Engineer: The surface this binder covers on endoribonuclease YbeY is a stretch of strands bordered by helices and loops, with hydrophobic side chains scattered among charged, mostly acidic ones.

The target sequence is: MSAPLQVHLQVACGGDDLPDEAFVQRWLQAALEHVGYADERGCEIAVRLVDADEGRDLNNRYRQRDYATNVLSFAGSEEELLPEDEPVALGDLVLCPPVVLREAAEQNKRPADHWAHLLVHGTLHLLGYDHEAADDAAAMEKIEIGILATAGIRDPYQEQVRG

The starting minibinder, 65 residues long, is: SVPLTPEERAERKFMALMQYRFIRAAREAGNTDHARRKYRKFKAYARKYLGGDPEVERAIAEFEQ

Co-folded model of the target and the binder:
Amino acid sequence: MSAPLQVHLQVACGGDDLPDEAFVQRWLQAALEHVGYADERGCEIAVRLVDADEGRDLNNRYRQRDYATNVLSFAGSEEELLPEDEPVALGDLVLCPPVVLREAAEQNKRPADHWAHLLVHGTLHLLGYDHEAADDAAAMEKIEIGILATAGIRDPYQEQVRG
Amino acid sequence: SVPLTPEERAERKFMALMQYRFIRAAREAGNTDHARRKYRKFKAYARKYLGGDPEVERAIAEFEQ
């Protein structure tokens, strides 16, 4: 059973078709529940929606790639003892809506489905999933597919066929 | 504070000040408990690795004012 999740949504960009806090809460919660994350203190995740300039700056500095990317995950520190009444800070997700929406169009995905995938993907990174090895990547992708399937969202790693 | 090479200090400073940007945004959005919790971690980290840095000290003074 998952402990309560507190989501802190920061909108630092303009535009339409942005996920609201309820949508973000739903998908972050779904990921935690699927993998069985539990901590009686609860947890919190901050989600920041950034414009392409901020996304490019963060991606360049953090991953040394000079372009905006869809999602970045900044895991929380595990080095400090937490007061027993404070939630565990899992970390921060930074998403770039112009990139997300462009990718959805390019990949023939509904924007909501692409948002859901990237929120799930980022949450799994905060929980420590992700390896550069192909086997670890495949394991993480399988988890993502399972979570999205609970809402009828197609496998995001298959080519999308336009009807 | 922990002795660092100039390169190590620069990297840790960047990460700390990025976290402070998120802390400030959280407080401005009214997420004050969240901002306070992140700030506590930021301050502890800064004191461990970045003591004496003028930008970091300014951030501490700004948040606590």

Analyst: Binder helix 1 runs from target Arg61 and Tyr62 across Phe74 and Val94, while helix 2 offers positive charges to target Glu44, Glu86 and Asp92. Every structure and change in binding here is computed, not measured. Each trial makes swaps in the template, meaning the best design so far.

Engineer: Binder Arg21 forms a salt bridge with target Glu54. Phe22 lies against target Arg48, Asp92 and Val94, with a backbone hydrogen bond to Gln10. Arg21Glu with Phe22Val: good idea or bad idea for binding?

Analyst: Bad idea; predicted binding drops. No reliable pose emerges, so there are no new contacts to read. Glutamate may repel target Glu54, and valine covers less surface than a ring, but this trial cannot separate the two.

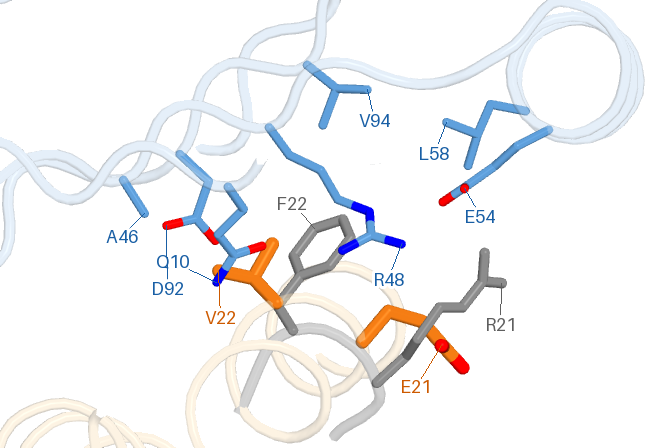
Arg21Glu and Phe22Val near target Arg48, Glu54, Asp92 and Val94, with old side chains gray, new ones orange and target residues blue. Only one of the repeated predictions is pictured each time, with dashes for its possible hydrogen bonds; only those that persist from model to model count as bonds in the text.

Engineer: Take Phe22Asn alone, replacing that same ring over the target's strands. Does it retain, exceed or fall short of the template's binding?

Analyst: It falls short in the prediction, again without a trustworthy pose. A small polar amide probably cannot replace the broad packing of phenylalanine.

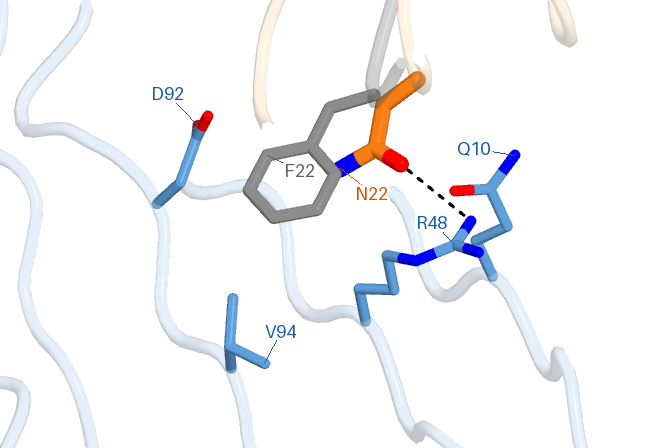
Phe22Asn beside target Gln10, Arg48, Asp92 and Val94.

Engineer: Binder Phe14 rests against target Arg61. After Phe14Glu, how well does this binder bind?

Analyst: Better than before, by prediction, and the swap enters the template. Glu14 forms a salt bridge with target Arg61. Its neighbours also change partners: Met18 moves from target Leu58 to Tyr62, and Gln19 from target Asp92 to the Ala75 backbone. In this setting, the benefit could come from the charge pair or from the resettled helix.

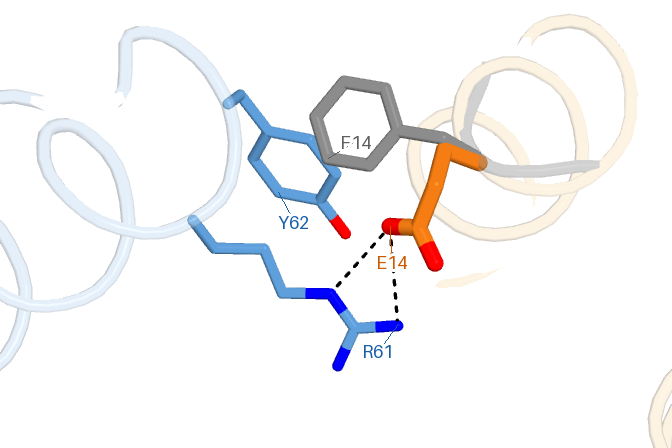
Phe14Glu beside target Arg61 and Tyr62, with the old binder laid onto the new pose.

Engineer: Glu14 now has that bridge, and binder Ala29 touches target Gln10. Is Glu14Tyr with Ala29Asn a gain in affinity?

Analyst: No, the pair reduces predicted affinity. Tyr14 leans on target Leu58 and Arg61, while Asn29 only grazes target Leu9 and Gln10. Binder Met18 and Gln19 lose their recently acquired partners. Undoing that arrangement may be the cost, though either swap could be responsible.

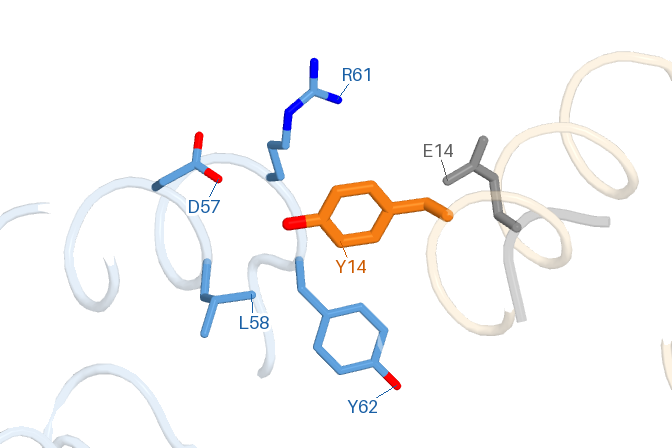
Glu14Tyr among target Asp57, Leu58, Arg61 and Tyr62.

Engineer: Binder Leu17 hardly reaches target Arg61 and Tyr62, and Gln19 hydrogen-bonds to the backbone of target Ala75. With Leu17Phe and Gln19Arg, is binding tightened or loosened?

Analyst: Greatly loosened, by the look of the prediction. The binder has no dependable placement, so contacts cannot explain it. Both side chains grow, which makes crowding one possibility.

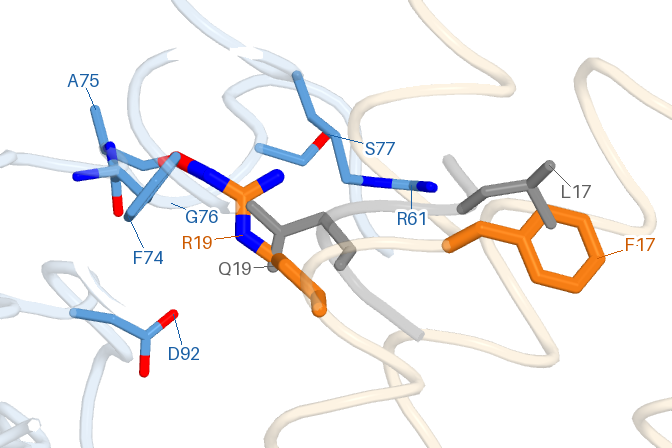
Leu17Phe and Gln19Arg near target Arg61, Phe74, Ala75 and Asp92.

Engineer: In this template, binder Arg21 pairs with target Asp57 and lies against Leu58. Is Arg21Tyr a good idea or a bad one?

Analyst: A very good one: computed affinity rises sharply, and Tyr21 is carried forward. It keeps the contact with target Leu58 and hydrogen-bonds to Glu54. A ring tipped with a hydroxyl plausibly suits a hydrophobic spot beside an acid. The gain comes even though binder Glu14 loses its salt bridge and Gln19 its hydrogen bond.

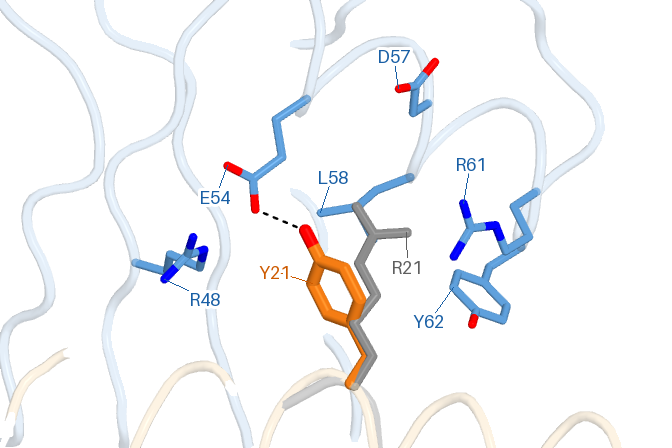
Arg21Tyr among target Arg48, Glu54, Asp57 and Leu58.

Engineer: Binder Ala25 touches target Arg48. On helix 2, Arg37 bridges to target Glu44 and lies along Glu86 and Pro87. Does Ala25Gly with Arg37Glu match, beat or trail the template?

Analyst: It trails far behind in modelled binding. The pose shifts, Gly25 scarcely meets the target, and Glu37 sits near the like charge of target Glu86. Repulsion is a likely cause, but glycine may also weaken helix 1.

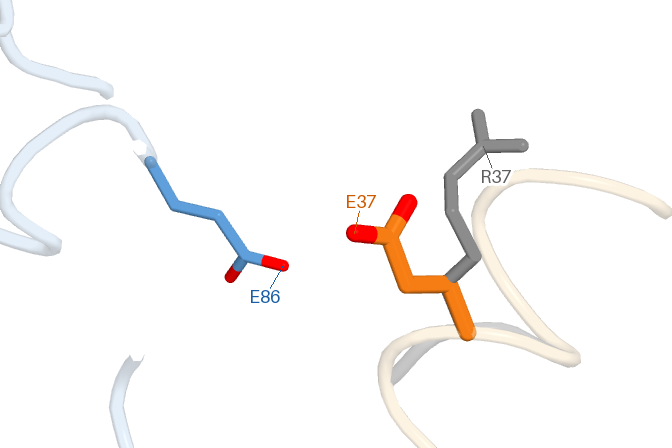
Arg37Glu near target Glu86, with the old binder overlaid on the new pose.

Engineer: Binder Lys38 and Arg40 form salt bridges with target Asp92 and Glu86, respectively. How well does it bind after Lys38Asn and Arg40Lys?

Analyst: Less well than before, the prediction suggests. Asn38 only brushes target Glu44 and Ala89, and Lys40 finds no lasting partner despite its charge. Losing the bridges probably hurts, though their shares are unknown.

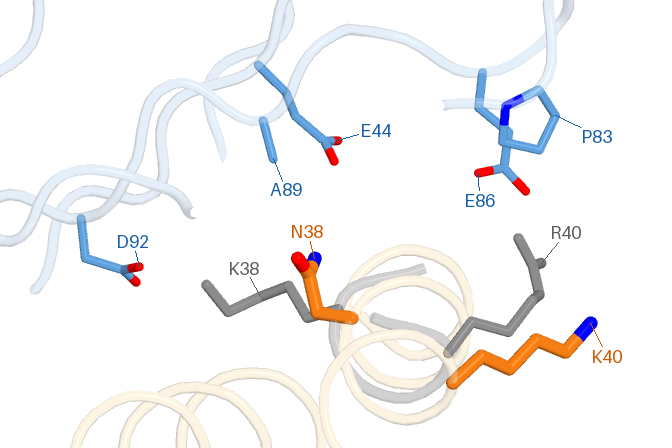
Lys38Asn and Arg40Lys near target Glu44, Glu86, Ala89 and Asp92.

Engineer: Binder Glu14 currently just skims target Arg61 and Tyr62. Is Glu14Gln a gain-of-affinity swap?

Analyst: No, predicted affinity is essentially unchanged, so Glu14 stays. Gln14 hydrogen-bonds to the backbone of target Arg61. With the bridge already absent, removing the charge presumably costs little.

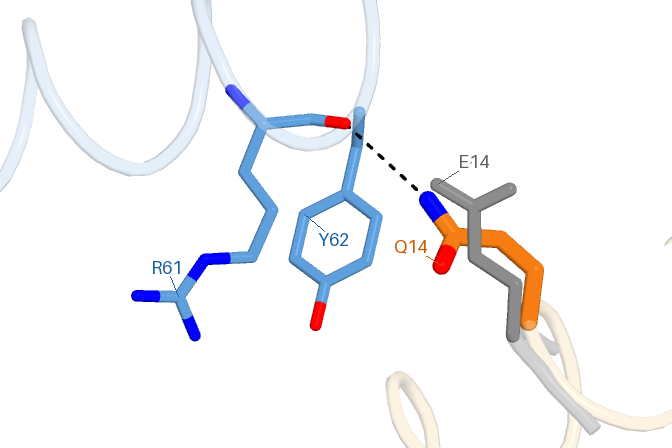
Glu14Gln beside target Arg61 and Tyr62.

Engineer: Glu14Phe changes that same lightly engaged residue, and Met18Gln replaces a methionine lying on target Tyr62 and Phe74. Together, do they tighten or loosen binding?

Analyst: Seemingly neither, as modelled. Phe14 settles against target Tyr62, and Gln18 keeps both of methionine's partners. Glutamine's similar length may be enough to cover those rings.

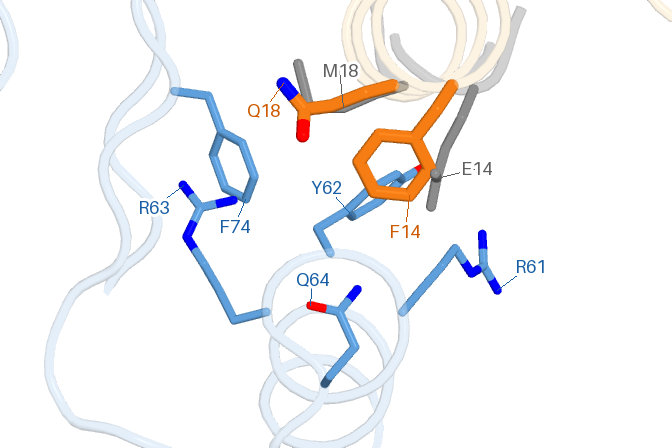
Glu14Phe and Met18Gln near target Arg61, Tyr62 and Phe74.

Engineer: Binder Ala25 sits against target Arg48. In the binder's loop, Asn31 touches target His8 and hydrogen-bonds to Gln10. Ala25Lys with Asn31Gln: good idea or bad?

Analyst: Good idea; predicted affinity rises, and both join the template. Gln31 keeps those partners and adds a hydrogen bond to the backbone of target Leu9. Lys25 lies along target Arg48, bringing like charges close. Glutamine's extra reach toward the strand is an appealing explanation, but the swaps arrive together.

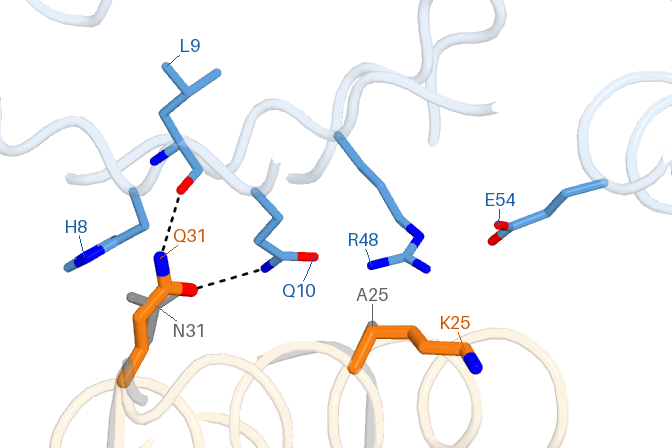
Ala25Lys and Asn31Gln with target His8, Leu9, Gln10 and Arg48.

Engineer: Binder His34 contacts target His8 and hydrogen-bonds to Glu44, while Lys41 rests on target Leu82. Does His34Tyr with Lys41Gly retain, exceed or fall short of the template's binding?

Analyst: It is predicted to retain it, and neither swap is kept. Tyr34 covers target His8, Glu44 and Ala46 without the hydrogen bond, and Gly41 is left barely reaching target Glu80. Either the lost contacts matter little or the larger ring compensates.

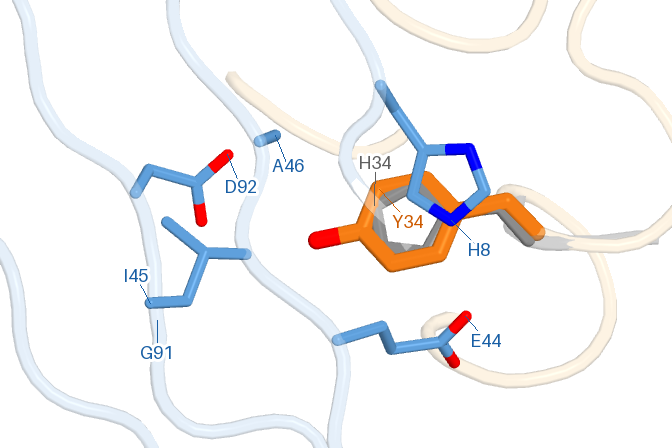
His34Tyr among target His8, Glu44 and Ala46.

Engineer: Binder Met18 still lies on target Tyr62 and Phe74, and Arg40 pairs with target Glu86. How is binding after Met18Gln and Arg40Leu?

Analyst: Expected to be about as good as before. Gln18 again meets both rings, and Leu40 turns to target Leu82. The salt bridge at position 40 seems dispensable, at least when hydrophobic contact replaces it.

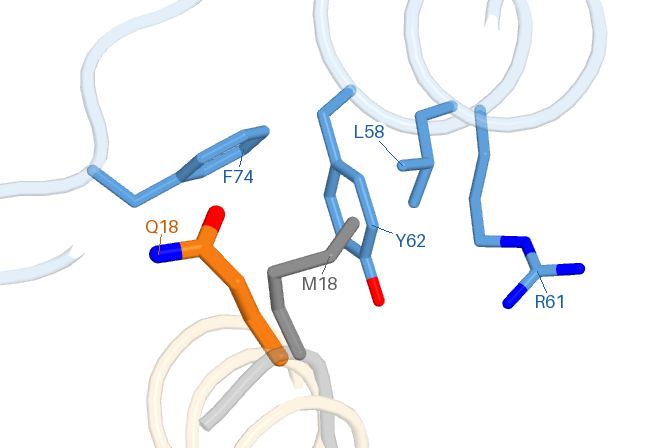
Met18Gln near target Leu58, Arg61, Tyr62 and Phe74.

Engineer: Binder Lys25 lies beside target Arg48, and the loop residue Gly51 has no persistent target contact. Do Lys25Ala and Gly51Pro gain affinity?

Analyst: No, computed affinity holds level, and the template stands. Ala25 still touches target Arg48, and Pro51 remains unengaged. Unless proline masks a loss, lysine adds little, which points to Gln31 as the source of the earlier gain.

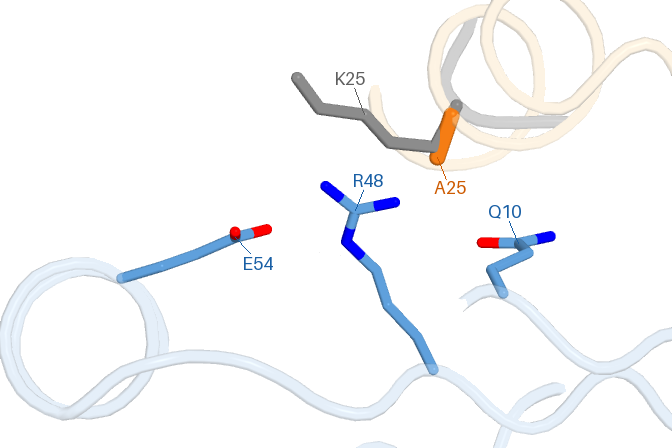
Lys25Ala near target Gln10, Arg48 and Glu54.

Engineer: In the present template, binder Glu14 again bridges to target Arg61. With Glu14Phe alone, is binding tighter or looser?

Analyst: Apparently neither, in the prediction. Phe14 spreads against target Arg61 and Tyr62. This reverses a swap that helps the starting design, so glutamate's advantage seems to depend on the rest of the interface.

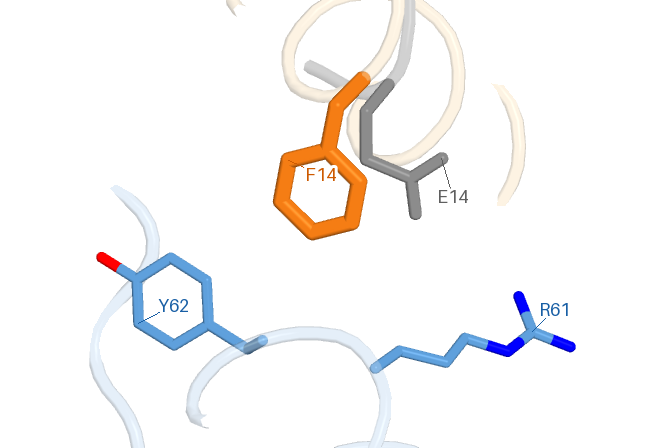
Glu14Phe beside target Arg61 and Tyr62.

Engineer: What about Met18Leu, at the binder's contact with target Tyr62 and Phe74: good idea or bad?

Analyst: Neither, really. Predicted binding holds steady. Leu18 keeps target Tyr62 but loses Phe74. Taken with the glutamine variants, this suggests the position accepts several medium-sized side chains.

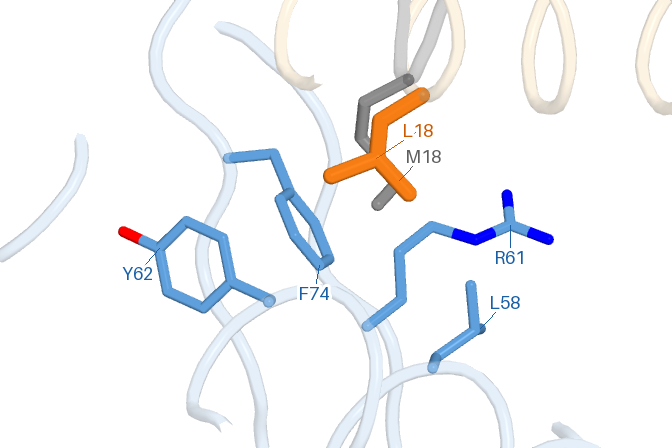
Met18Leu near target Leu58, Tyr62 and Phe74.

Engineer: Binder Phe22 now nestles against target Phe74, Asp92 and Val94, and Ala26 grazes target Gln10. Does Phe22Ile with Ala26Ser match, exceed or fall short of the template?

Analyst: Its predicted binding falls short. Ile22 keeps only target Asp92, although Ser26 gains a hydrogen bond to target Gln10. Serine's role is not isolated, but every variant lacking Phe22 fares worse, suggesting that the ring spans this patch as smaller side chains cannot.

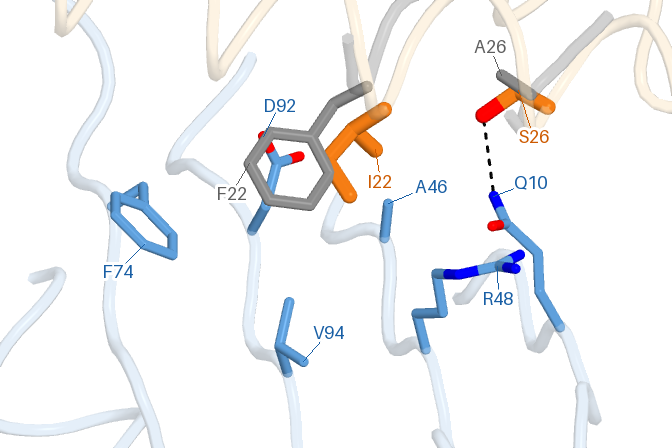
Phe22Ile and Ala26Ser with target Gln10, Phe74, Asp92 and Val94.

Engineer: Binder His34 sits against target His8 and Glu44, hydrogen-bonding to the latter. After His34Leu, how well does it bind?

Analyst: Probably about as well as before, going by the prediction. Leu34 touches only target His8. As with tyrosine, the hydrogen bond disappears at no evident cost, so it likely contributes little.

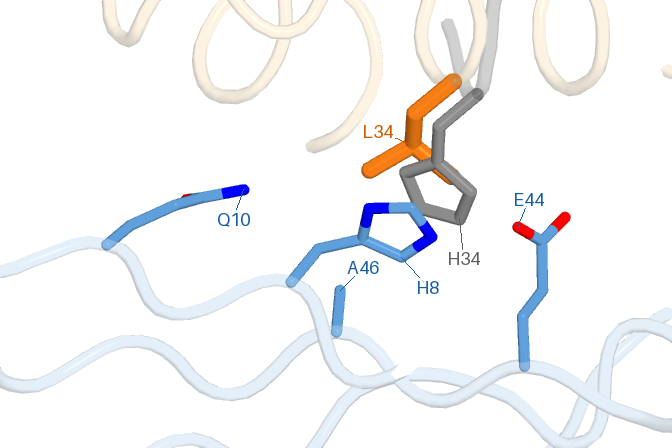
His34Leu near target His8, Gln10, Glu44 and Ala46.

Engineer: Binder Met15 has no stable target partner in this template, and Lys41 leans on target Leu82. Is Met15Phe with Lys41Ile a gain in affinity?

Analyst: Yes, predicted affinity improves, and both are kept. Phe15 meets target Ser77, and Ile41 covers target Leu82 and Pro83. Binder Arg12 and Lys48 also gain salt bridges to target Glu78, while binder Tyr45 reaches target Leu81. The two hydrophobic side chains may seat both helices against this largely looped stretch, though neither can be credited alone.

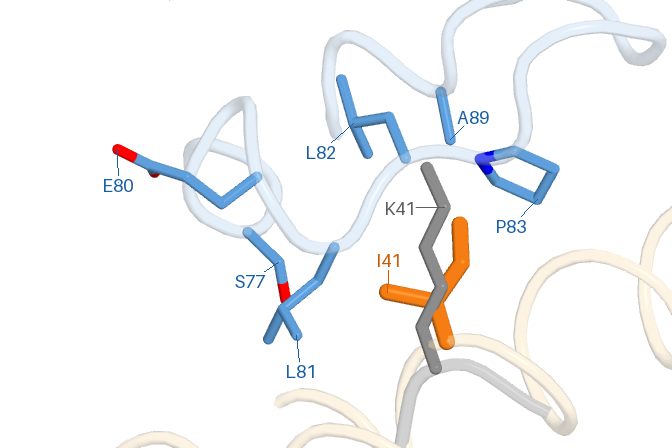
Lys41Ile near target Ser77, Leu81, Leu82 and Pro83.

Engineer: Which design ranks best overall?

Analyst: That one, with predicted binding far better than the start. It carries Phe14Glu, Met15Phe, Arg21Tyr, Ala25Lys, Asn31Gln and Lys41Ile.

Its sequence is: SVPLTPEERAERKEFALMQYYFIRKAREAGQTDHARRKYRIFKAYARKYLGGDPEVERAIAEFEQ

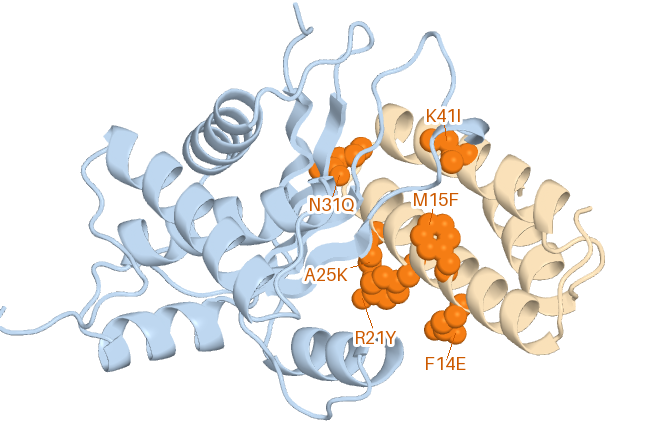
The whole final complex, with the target pale blue, the binder pale orange and side chains that differ from the start as orange spheres.

Engineer: So what does this target want from a binder?

Analyst: The predictions favor neighbouring aromatics on helix 1: tyrosine at 21, reaching target Leu58 and Glu54, and phenylalanine at 22, over target Phe74, Asp92 and Val94. Single swaps support both. On the less direct evidence of paired swaps, they favor glutamine at 31 beside the target strand at Leu9, positive side chains at 37 and 38 facing target Glu44 and Asp92, and hydrophobic ones at 15 and 41 along target Ser77 to Pro83.

Binder positions 18, 34 and 40 look tolerant, as does 14 in the later templates, and 25 takes alanine or lysine. The predictions argue against shrinking Phe22. With the blame less certain, they also disfavor acids at 21 or 37, where the target is already acidic, a short neutral residue at 38, glycine at 25, and enlarging 17 and 19 together.